# Substitutions in an antibody Fv facing a helical target

Helices present an awkward chemical problem: their backbones are largely hydrogen-bonded to themselves, and the exposed surface can mix charged, small and aromatic side chains. A binder has to cover the nonpolar patches without burying unpaired charges. Here an antibody Fv faced such a site on a late embryogenesis abundant protein from Enterobacterales.

Target sequence: MNAFKTLFLSALLVSTGVLADSSTHTGSLKNQASQQAEKISNRAEEAAHKAEHRIEEKQQQAENRLRNGGEVSTTDKVKEDAQKAWNRTKETTEKAWNRTKEAAQQAGDAVSEKVSE

Starting design: VH: EVQLQQSGPELVKPGASVKMSCKASGYTYTNATMHWNKQSHGKSLEWIGYILSNSGATGYNHKFKGKATLTVDKSSSTAYMDVRTLTSEDSAVYYCGRFDPRPQWYWGQGTTLTVSS VL: DVLMTQTPLSLPVSLGDQASISCRSSQTLLDSDGNSYLEWYLQKPGQSPKLLIYKASNRASGVPDRFSGSGSGTDFTLKISRVEAEDLGVYYCFQSKYIPLTFGGGTKLEIK

Predicted starting complex, target first:
Amino acid sequence: MNAFKTLFLSALLVSTGVLADSSTHTGSLKNQASQQAEKISNRAEEAAHKAEHRIEEKQQQAENRLRNGGEVSTTDKVKEDAQKAWNRTKETTEKAWNRTKEAAQQAGDAVSEKVSE
Amino acid sequence: EVQLQQSGPELVKPGASVKMSCKASGYTYTNATMHWNKQSHGKSLEWIGYILSNSGATGYNHKFKGKATLTVDKSSSTAYMDVRTLTSEDSAVYYCGRFDPRPQWYWGQGTTLTVSS
Amino acid sequence: DVLMTQTPLSLPVSLGDQASISCRSSQTLLDSDGNSYLEWYLQKPGQSPKLLIYKASNRASGVPDRFSGSGSGTDFTLKISRVEAEDLGVYYCFQSKYIPLTFGGGTKLEIK
Repeated sequence: MNAFKTLFLSALLVSTGVLADSSTHTGSLKNQASQQAEKISNRAEEAAHKAEHRIEEKQQQAENRLRNGGEVSTTDKVKEDAQKAWNRTKETTEKAWNRTKEAAQQAGDAVSEKVSE
Repeated sequence: EVQLQQSGPELVKPGASVKMSCKASGYTYTNATMHWNKQSHGKSLEWIGYILSNSGATGYNHKFKGKATLTVDKSSSTAYMDVRTLTSEDSAVYYCGRFDPRPQWYWGQGTTLTVSS
Repeated sequence: DVLMTQTPLSLPVSLGDQASISCRSSQTLLDSDGNSYLEWYLQKPGQSPKLLIYKASNRASGVPDRFSGSGSGTDFTLKISRVEAEDLGVYYCFQSKYIPLTFGGGTKLEIK
């Protein structure tokens, strides 16, 4: 994880075409590249977690149907429906929290102040 | 600061229904789940179900499906739980809870229900 | 349904002692996001439960650092490094991965 982010940060600095030799510009570009790497990582993790939830849901449904000869019991249906909606809640919560952290980091960099909590 | 204010204690007769409320305030994220839990005297808690505050979609513990009904009034930020066909076994403290994107759980102060002949 | 087993049921301590409470789940609480969906609550007499730890190891806002949570998967521990009088009450673990969401039976932390 850290090695991937470090490699990506170096590539971003080069790919932006900013080759200024100013030390103050180098610090700002490093912050921008770090922010973009974190956003990309968050989006990838969100997508992977969502996909894994869908796979687990389909597996559970298939297992329940096999156990019941192709039919679903009332108890299984209630659990499956509630579990799906709960998984959507967890996904939405992850997304909302990531957007909040990303916005706070961006605001902190713009005013040279970081919310440490 | 998220705060959950529940309706006051209820003393009712067997066979009746009761509707209790949970008003949420102090949140910045509106897409949350409101949960309900039952605690009989001297015992642990049982999870009843959740309702999505935006859509009104519900997920129930099968044990309580048909016994408890969850609704929400978005304009007043108030969740409701209706418990029907009361018996002495329904006597308990009922707690509402909110799952928020910071990902934290917040609890109301509880509503005491006493079912007595 | 996921069964949550707490041990011990009662934990007598002296003030200033370290306390350790165990919680075991019948199914893994480790989700695909790398988090274990396990919470710890303290319920003092006559009060609602108060969140101490979420996602197995994260202290909730305002919770003193003498409380720590550890474990992953199926085995979890809550530790109190120096018990204070305000820490007395019943501790519950709670799993939030699988519907229905379920609580442990409780551990009463008490003097002596």

All structures, and all judgments of stronger, weaker or unchanged binding, were computed rather than measured. Binder residues are marked HC (heavy chain) or LC (light chain), and unmarked residues belong to the target. Numbering runs sequentially along each chain, following no antibody scheme. Each candidate was built on the best design so far, called the reference, and compared with it.

## HC p.Thr33Phe and HC p.His35Tyr

Judged against the starting reference, the candidate with HC p.Thr33Phe and HC p.His35Tyr had a looser predicted hold on the target. In CDR-H1, HC Thr33 had rested against Thr89 and HC His35 against Trp86. The larger rings may have crowded this helix face, but the candidate could not be placed reliably, and it was dropped.

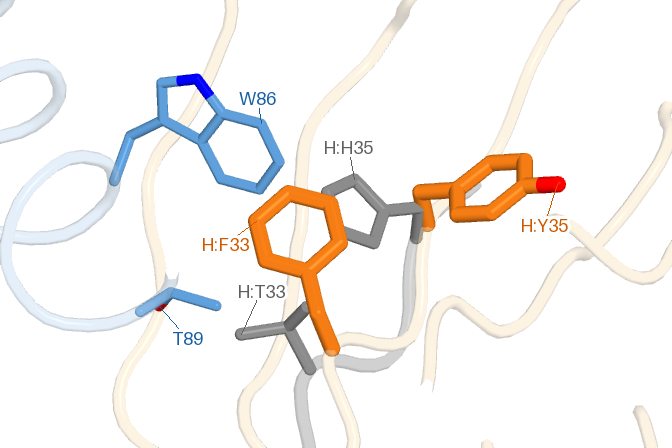
HC p.Thr33Phe and HC p.His35Tyr beside Trp86 and Thr89, with old side chains gray, new ones orange and target residues blue. Only one of the repeated predictions is pictured each time, with dashes for its possible hydrogen bonds; the discussion ignores those that don't recur across predictions.

## LC p.Ile99Gly

For LC p.Ile99Gly, binding was expected to be far weaker than the reference's. LC Ile99, in CDR-L3, had nestled against Ala82, Gln83 and Trp86 while its backbone hydrogen-bonded to Gln83. No dependable binding geometry emerged, but glycine plausibly removed nonpolar contact and loosened the loop. Isoleucine stayed.

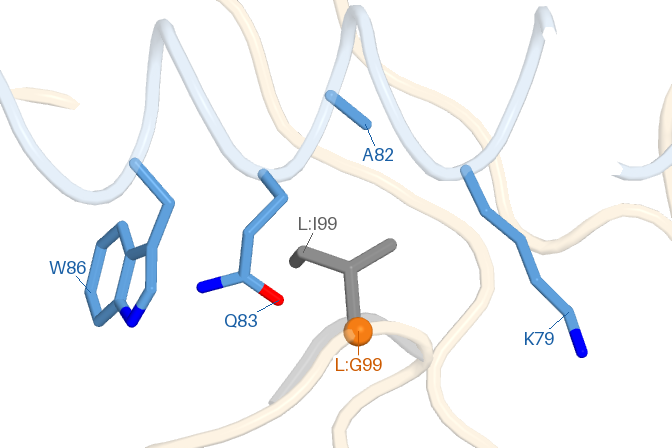
LC p.Ile99Gly overlaid on the reference pose, near Ala82, Gln83 and Trp86.

## HC p.Asn31Asp and HC p.Gly59Lys

HC p.Asn31Asp with HC p.Gly59Lys merited a look because it severely impaired predicted binding. HC Asn31 in CDR-H1 had only grazed Thr92, as HC Gly59 in CDR-H2 had Ala82. The new charges or lysine's length may have been hard to accommodate, though without a trustworthy model of the complex the cause stayed unknown. Neither was kept.

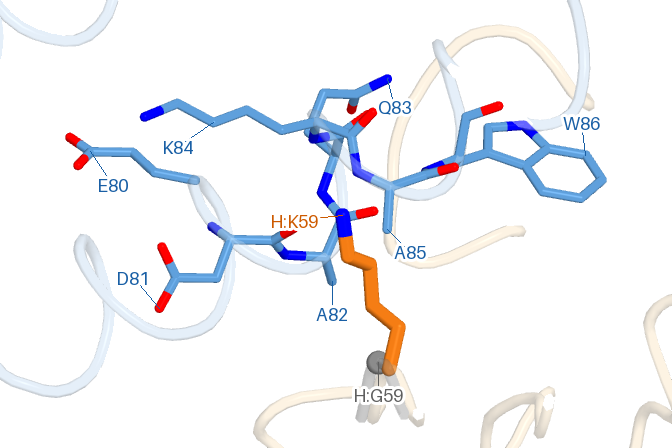
HC p.Gly59Lys overlaid on the reference pose, beside the stretch from Glu80 to Trp86.

## HC p.Pro103Asn and LC p.Tyr37Phe

The computed verdict on HC p.Pro103Asn with LC p.Tyr37Phe was unfavorable. HC Pro103 in CDR-H3 had lain against Trp97, whereas LC Tyr37 in CDR-L1 had no persistent target contact. Proline stiffens loops and sits well on aromatic rings, so its loss may have mattered. However, the candidate's placement was uncertain and neither substitution was tested alone. The reference stood.

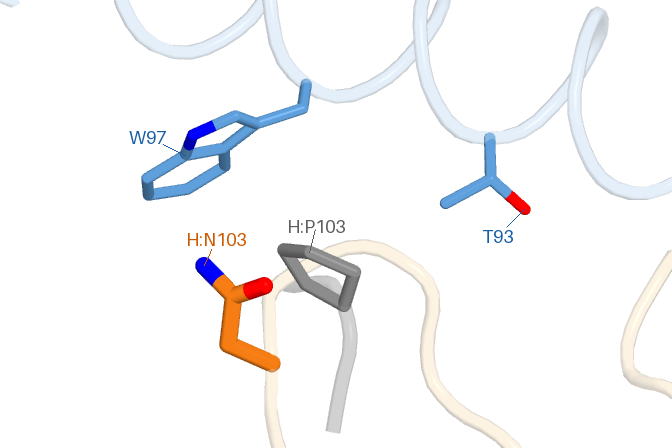
HC p.Pro103Asn overlaid on the reference pose, near Thr93 and Trp97.

## HC p.Phe99Leu

Here is what HC p.Phe99Leu did to this binder: it greatly raised predicted affinity. HC Phe99 in CDR-H3 had pressed against Trp86 and Thr93, while leucine merely brushed Trp86. Elsewhere, HC Tyr29 gained contact with Trp97, HC Tyr50 hydrogen-bonded to Thr89 and HC Leu52 met Thr89, although HC Pro101 left Thr93. The smaller side chain perhaps let neighboring loops settle onto the helix. This candidate became the reference.

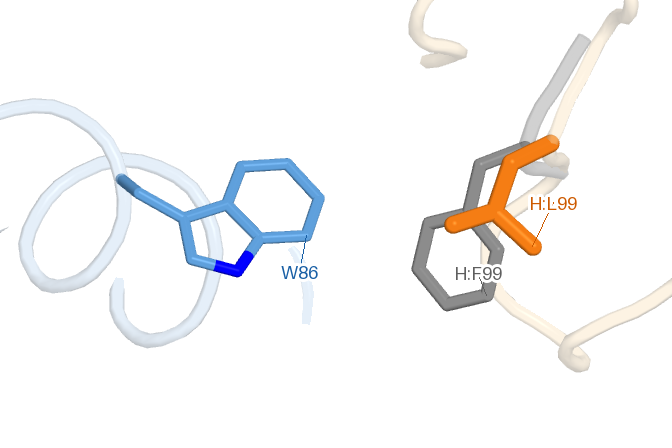
HC p.Phe99Leu beside Trp86, with the previous binder overlaid on the new pose.

## HC p.Thr58Ile and LC p.Asp33Pro

Once HC p.Thr58Ile and LC p.Asp33Pro were introduced, the Fv became a tighter binder in the model. HC position 58, in CDR-H2, skimmed Ala85 before and after. LC Asp33 in CDR-L1 had touched and hydrogen-bonded to His49, but sat near the likewise negative Glu45. Proline instead fitted against Glu45, Ala48 and His49.

HC Lys65 also reached Val78, LC Asp31 leaned on His49, and HC Tyr50 replaced HC Leu52 in packing against Thr89. Relief of charge repulsion was a reasonable explanation, though the pairing prevented assigning credit. Both substitutions were carried forward.

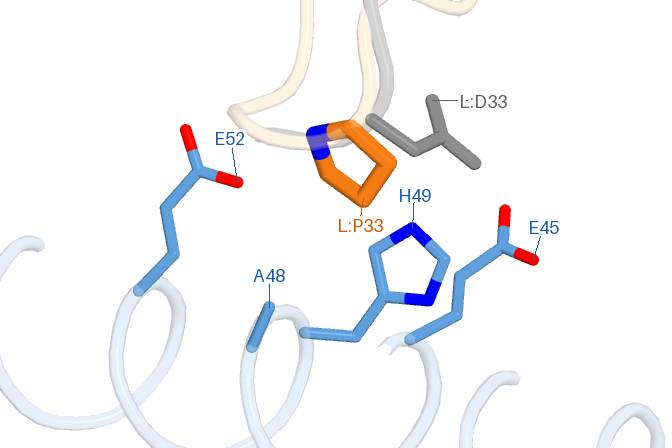
LC p.Asp33Pro with Glu45, Ala48, His49 and Glu52.

## LC p.Asp31Gly

Compared with the reference, the LC p.Asp31Gly candidate's modelled hold was looser. LC Asp31 in CDR-L1 had both packed against His49 and hydrogen-bonded to it, whereas glycine scarcely reached Glu52. LC Ser32 gained a backbone hydrogen bond to His49, but LC Lys97 lost its salt bridge to Glu52 and LC Tyr98 its hydrogen bond to Glu56. A side chain here seemed to steady the surrounding contacts, and aspartate was retained.

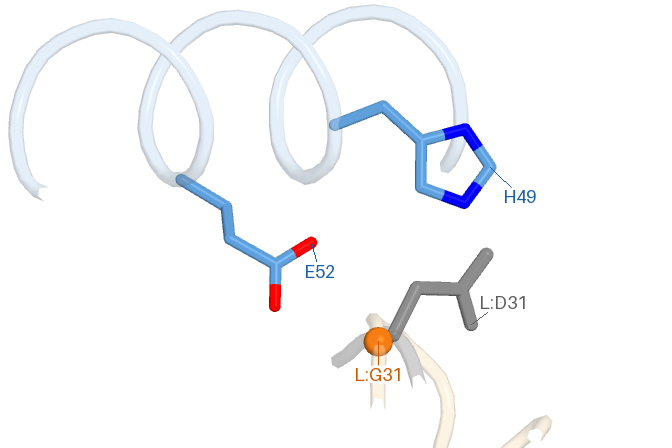
LC p.Asp31Gly beside His49 and Glu52.

## HC p.Tyr50Asn and LC p.Leu30Gly

With HC p.Tyr50Asn and LC p.Leu30Gly, expected binding was weaker than the reference's. HC Tyr50 in CDR-H2 had lain against Trp86 and Thr89, hydrogen-bonding to Thr89 and the Ala85 backbone. Asparagine only grazed Trp86. In CDR-L1, LC position 30 lost its faint touch on Glu52, and elsewhere HC Lys65 left Val78. The lost ring was conspicuous, but added flexibility from glycine could also have been responsible. The pair was discarded.

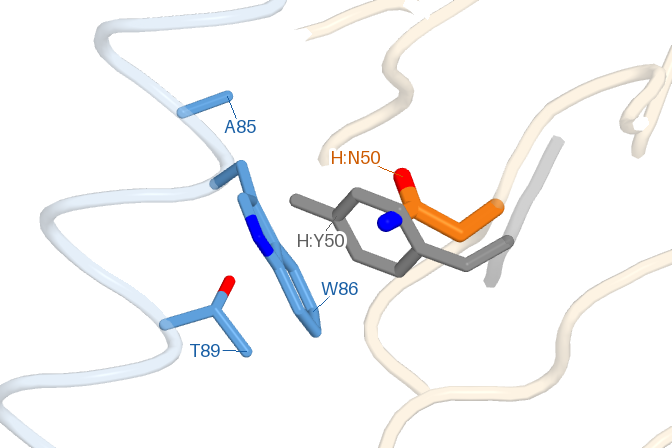
HC p.Tyr50Asn near Ala85, Trp86 and Thr89.

## LC p.Ser96Asn

LC p.Ser96Asn was instructive because it hardly moved predicted binding. Both residues at this CDR-L3 position hydrogen-bonded to Trp86 through the backbone, which probably explained why the side chain could change. The reference kept serine.

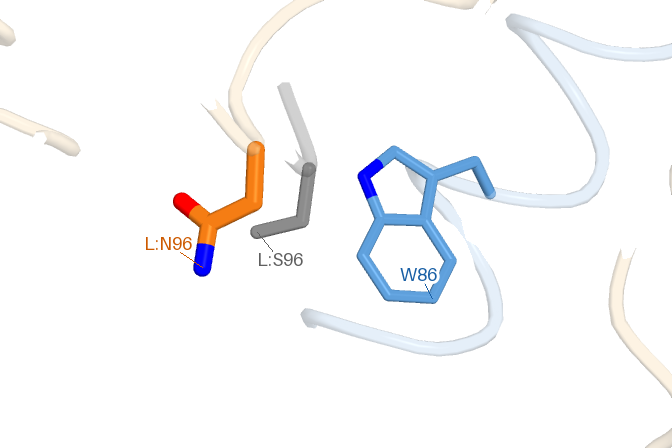
LC p.Ser96Asn beside Trp86.

## HC p.Tyr29Phe and HC p.Leu52Pro

For HC p.Tyr29Phe with HC p.Leu52Pro, the prediction was essentially no effect. HC Tyr29 in CDR-H1 had hydrogen-bonded to Thr100, while phenylalanine, lacking the hydroxyl, rested on Trp97. In CDR-H2, proline gave up HC Leu52's marginal contact with Thr89. HC Asn31 gained contact with Ala96, and LC Asn35 lost a hydrogen bond to Glu45. These exchanges may have cancelled out, and neither substitution was adopted.

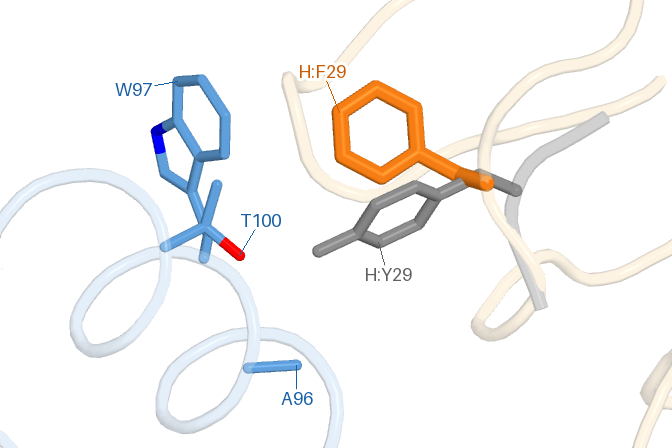
HC p.Tyr29Phe near Ala96, Trp97 and Thr100.

## HC p.Gly59Val and LC p.Ile99Met

Together, HC p.Gly59Val and LC p.Ile99Met raised computed affinity. Valine in CDR-H2 packed against Ala82, which glycine had hardly reached. Methionine in CDR-L3 preserved isoleucine's contacts with Ala82, Gln83 and Trp86, including the backbone hydrogen bond to Gln83.

HC His35 lost contact with Trp86, and HC Tyr50 lost its Thr89 packing and its bond to the Ala85 backbone. Better nonpolar filling around Ala82 may have outweighed those losses, though each substitution's share was unknown. This candidate became the reference.

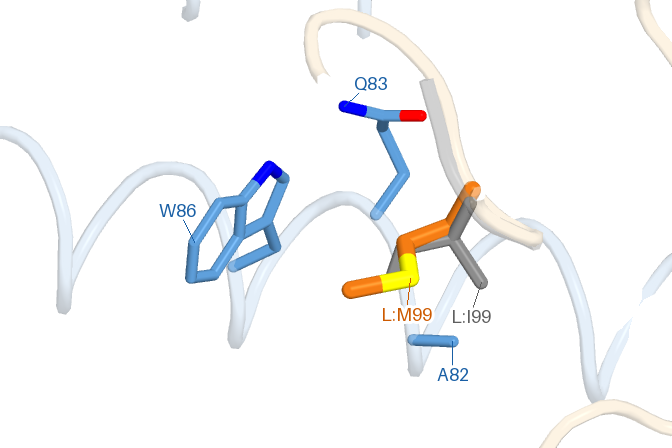
LC p.Ile99Met with Ala82, Gln83 and Trp86.

## LC p.Ser32His and LC p.Met99Phe

After LC p.Ser32His and LC p.Met99Phe were introduced, the Fv was predicted to bind far more weakly. Histidine in CDR-L1 kept serine's backbone hydrogen bond to Glu52, added another to His49 and touched Ala48. Phenylalanine retained methionine's contacts with Ala82 and Gln83 but lost Trp86.

HC His35 and HC Tyr50 regained the contacts just described, while in the framework HC His62 left Thr75 and Val78, and HC Lys65 left Val78. A rigid ring may have fitted poorly where a flexible chain had lain, although histidine could not be excluded as the cause. Both were dropped.

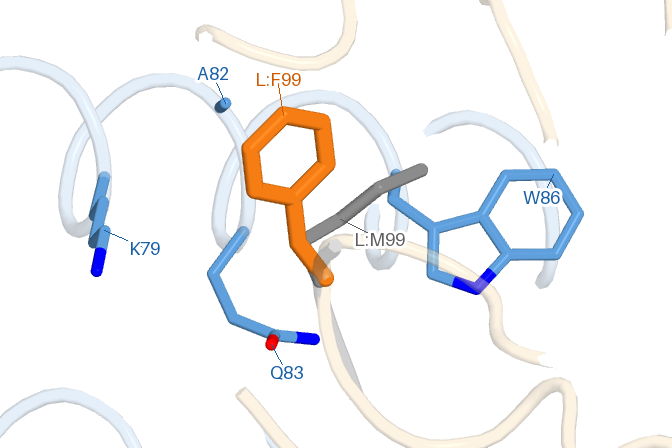
LC p.Met99Phe near Lys79, Ala82, Gln83 and Trp86.

## LC p.Tyr98His and LC p.Met99Pro

Set against the reference, the candidate with LC p.Tyr98His and LC p.Met99Pro had a far looser predicted hold. LC Tyr98 in CDR-L3 had hydrogen-bonded to Glu56, whereas histidine bonded to Gln83. Proline kept methionine's packing partners but lost the backbone bond to Gln83, consistent with its lack of an amide hydrogen. The binder shifted, HC His62 and HC Lys65 left Val78, and LC Asp31 no longer packed against His49. Either substitution could have driven this, and neither was kept.

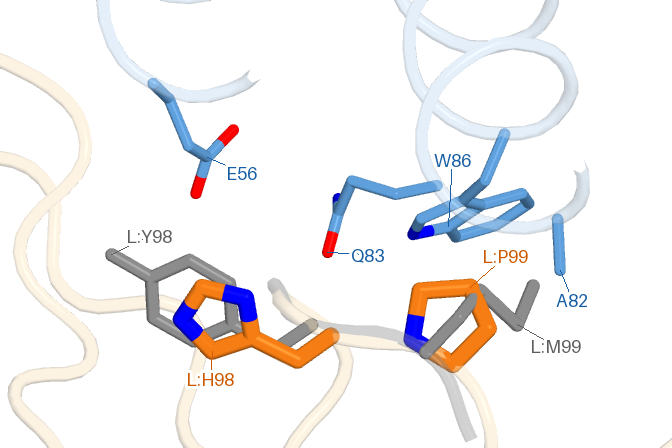
LC p.Tyr98His and LC p.Met99Pro with Glu56, Ala82, Gln83 and Trp86.

## HC p.Tyr50Ser

For HC p.Tyr50Ser, binding was expected to be on par with the reference's. Tyrosine had touched Trp86 and hydrogen-bonded to Thr89, while serine made no lasting contact. HC Tyr29 also left Trp97, but HC His35 met Trp86 and HC Leu52 met Ala85 and Trp86, apparently compensating. The ring was therefore dispensable in this background, a caution against blaming its loss alone for the earlier asparagine candidate's result. Tyrosine remained.

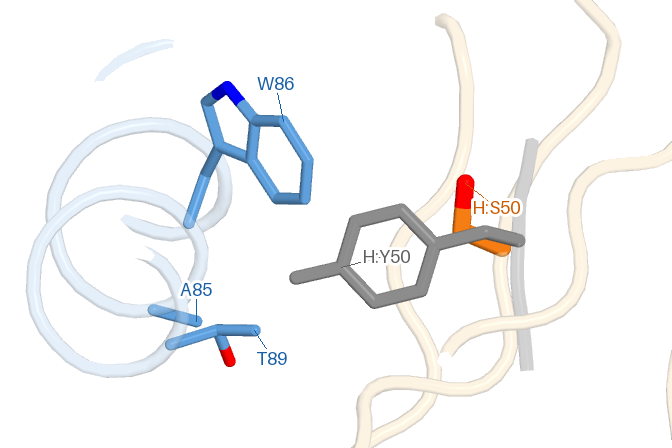
HC p.Tyr50Ser near Ala85, Trp86 and Thr89.

## LC p.Asp31Tyr

LC p.Asp31Tyr deserved attention because it left modelled binding about the same. Like aspartate, tyrosine lay against His49, though it hydrogen-bonded through its backbone. LC Tyr37 gained contact with Lys90, while HC Pro101 left Thr93, LC Pro33 left Glu45 and LC Ser32 lost its backbone bond to Glu52. Alongside the glycine result, this suggested that covering His49 mattered more than negative charge. The reference was unchanged.

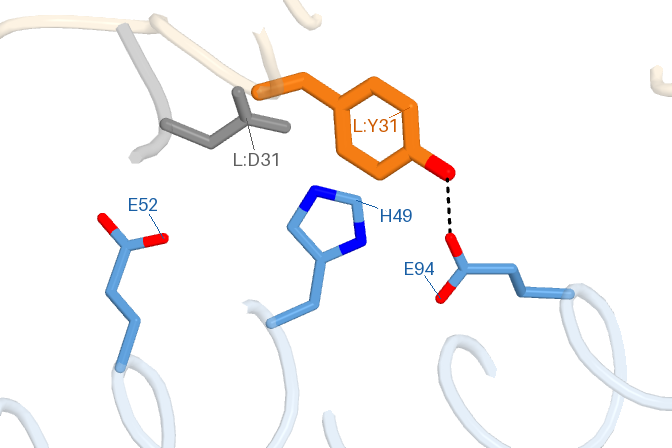
LC p.Asp31Tyr with His49, Glu52 and Glu94.

## The resulting design

The best design carried HC p.Thr58Ile, HC p.Gly59Val, HC p.Phe99Leu, LC p.Asp33Pro and LC p.Ile99Met. Its predicted binding was far stronger than the starting design's, and its interface was modelled with confidence.

Final sequence: VH: EVQLQQSGPELVKPGASVKMSCKASGYTYTNATMHWNKQSHGKSLEWIGYILSNSGAIVYNHKFKGKATLTVDKSSSTAYMDVRTLTSEDSAVYYCGRLDPRPQWYWGQGTTLTVSS VL: DVLMTQTPLSLPVSLGDQASISCRSSQTLLDSPGNSYLEWYLQKPGQSPKLLIYKASNRASGVPDRFSGSGSGTDFTLKISRVEAEDLGVYYCFQSKYMPLTFGGGTKLEIK

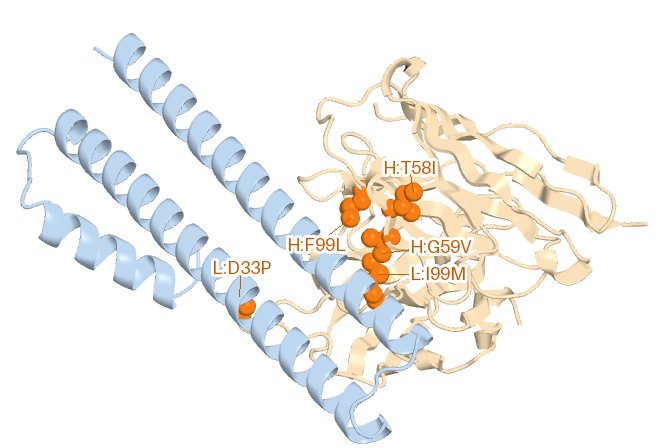
The whole final complex, with the target pale blue, the binder pale orange and side chains that differ from the start as orange spheres.

## What the predictions favored

The modelled interface centered on Ala82, Gln83 and Trp86. There the predictions favored an aliphatic side chain at LC 99, methionine or isoleucine, with its backbone free to bond to Gln83. Valine at HC 59 accompanied methionine in an improved pair, and leucine over phenylalanine at HC 99 was the only gain traced to a single substitution.

Around His49, the predictions favored a side chain at LC 31 able to pack against the histidine and, as part of a pair, uncharged proline at LC 33 near Glu45. LC Lys97 and LC Tyr98 supplied charged and polar partners for the Glu52 and Glu56 patch, while HC His62 and HC Lys65 covered Val78, and HC Tyr29 and HC Arg102 covered Trp97. Serine was tolerated at HC 50 and asparagine at LC 96.

The clearest thing to avoid was glycine at LC 31 or LC 99. On the weaker evidence of paired substitutions, the predictions also disfavored phenylalanine or proline at LC 99, larger rings at HC 33 and HC 35, lysine at HC 59 and asparagine in place of HC Pro103.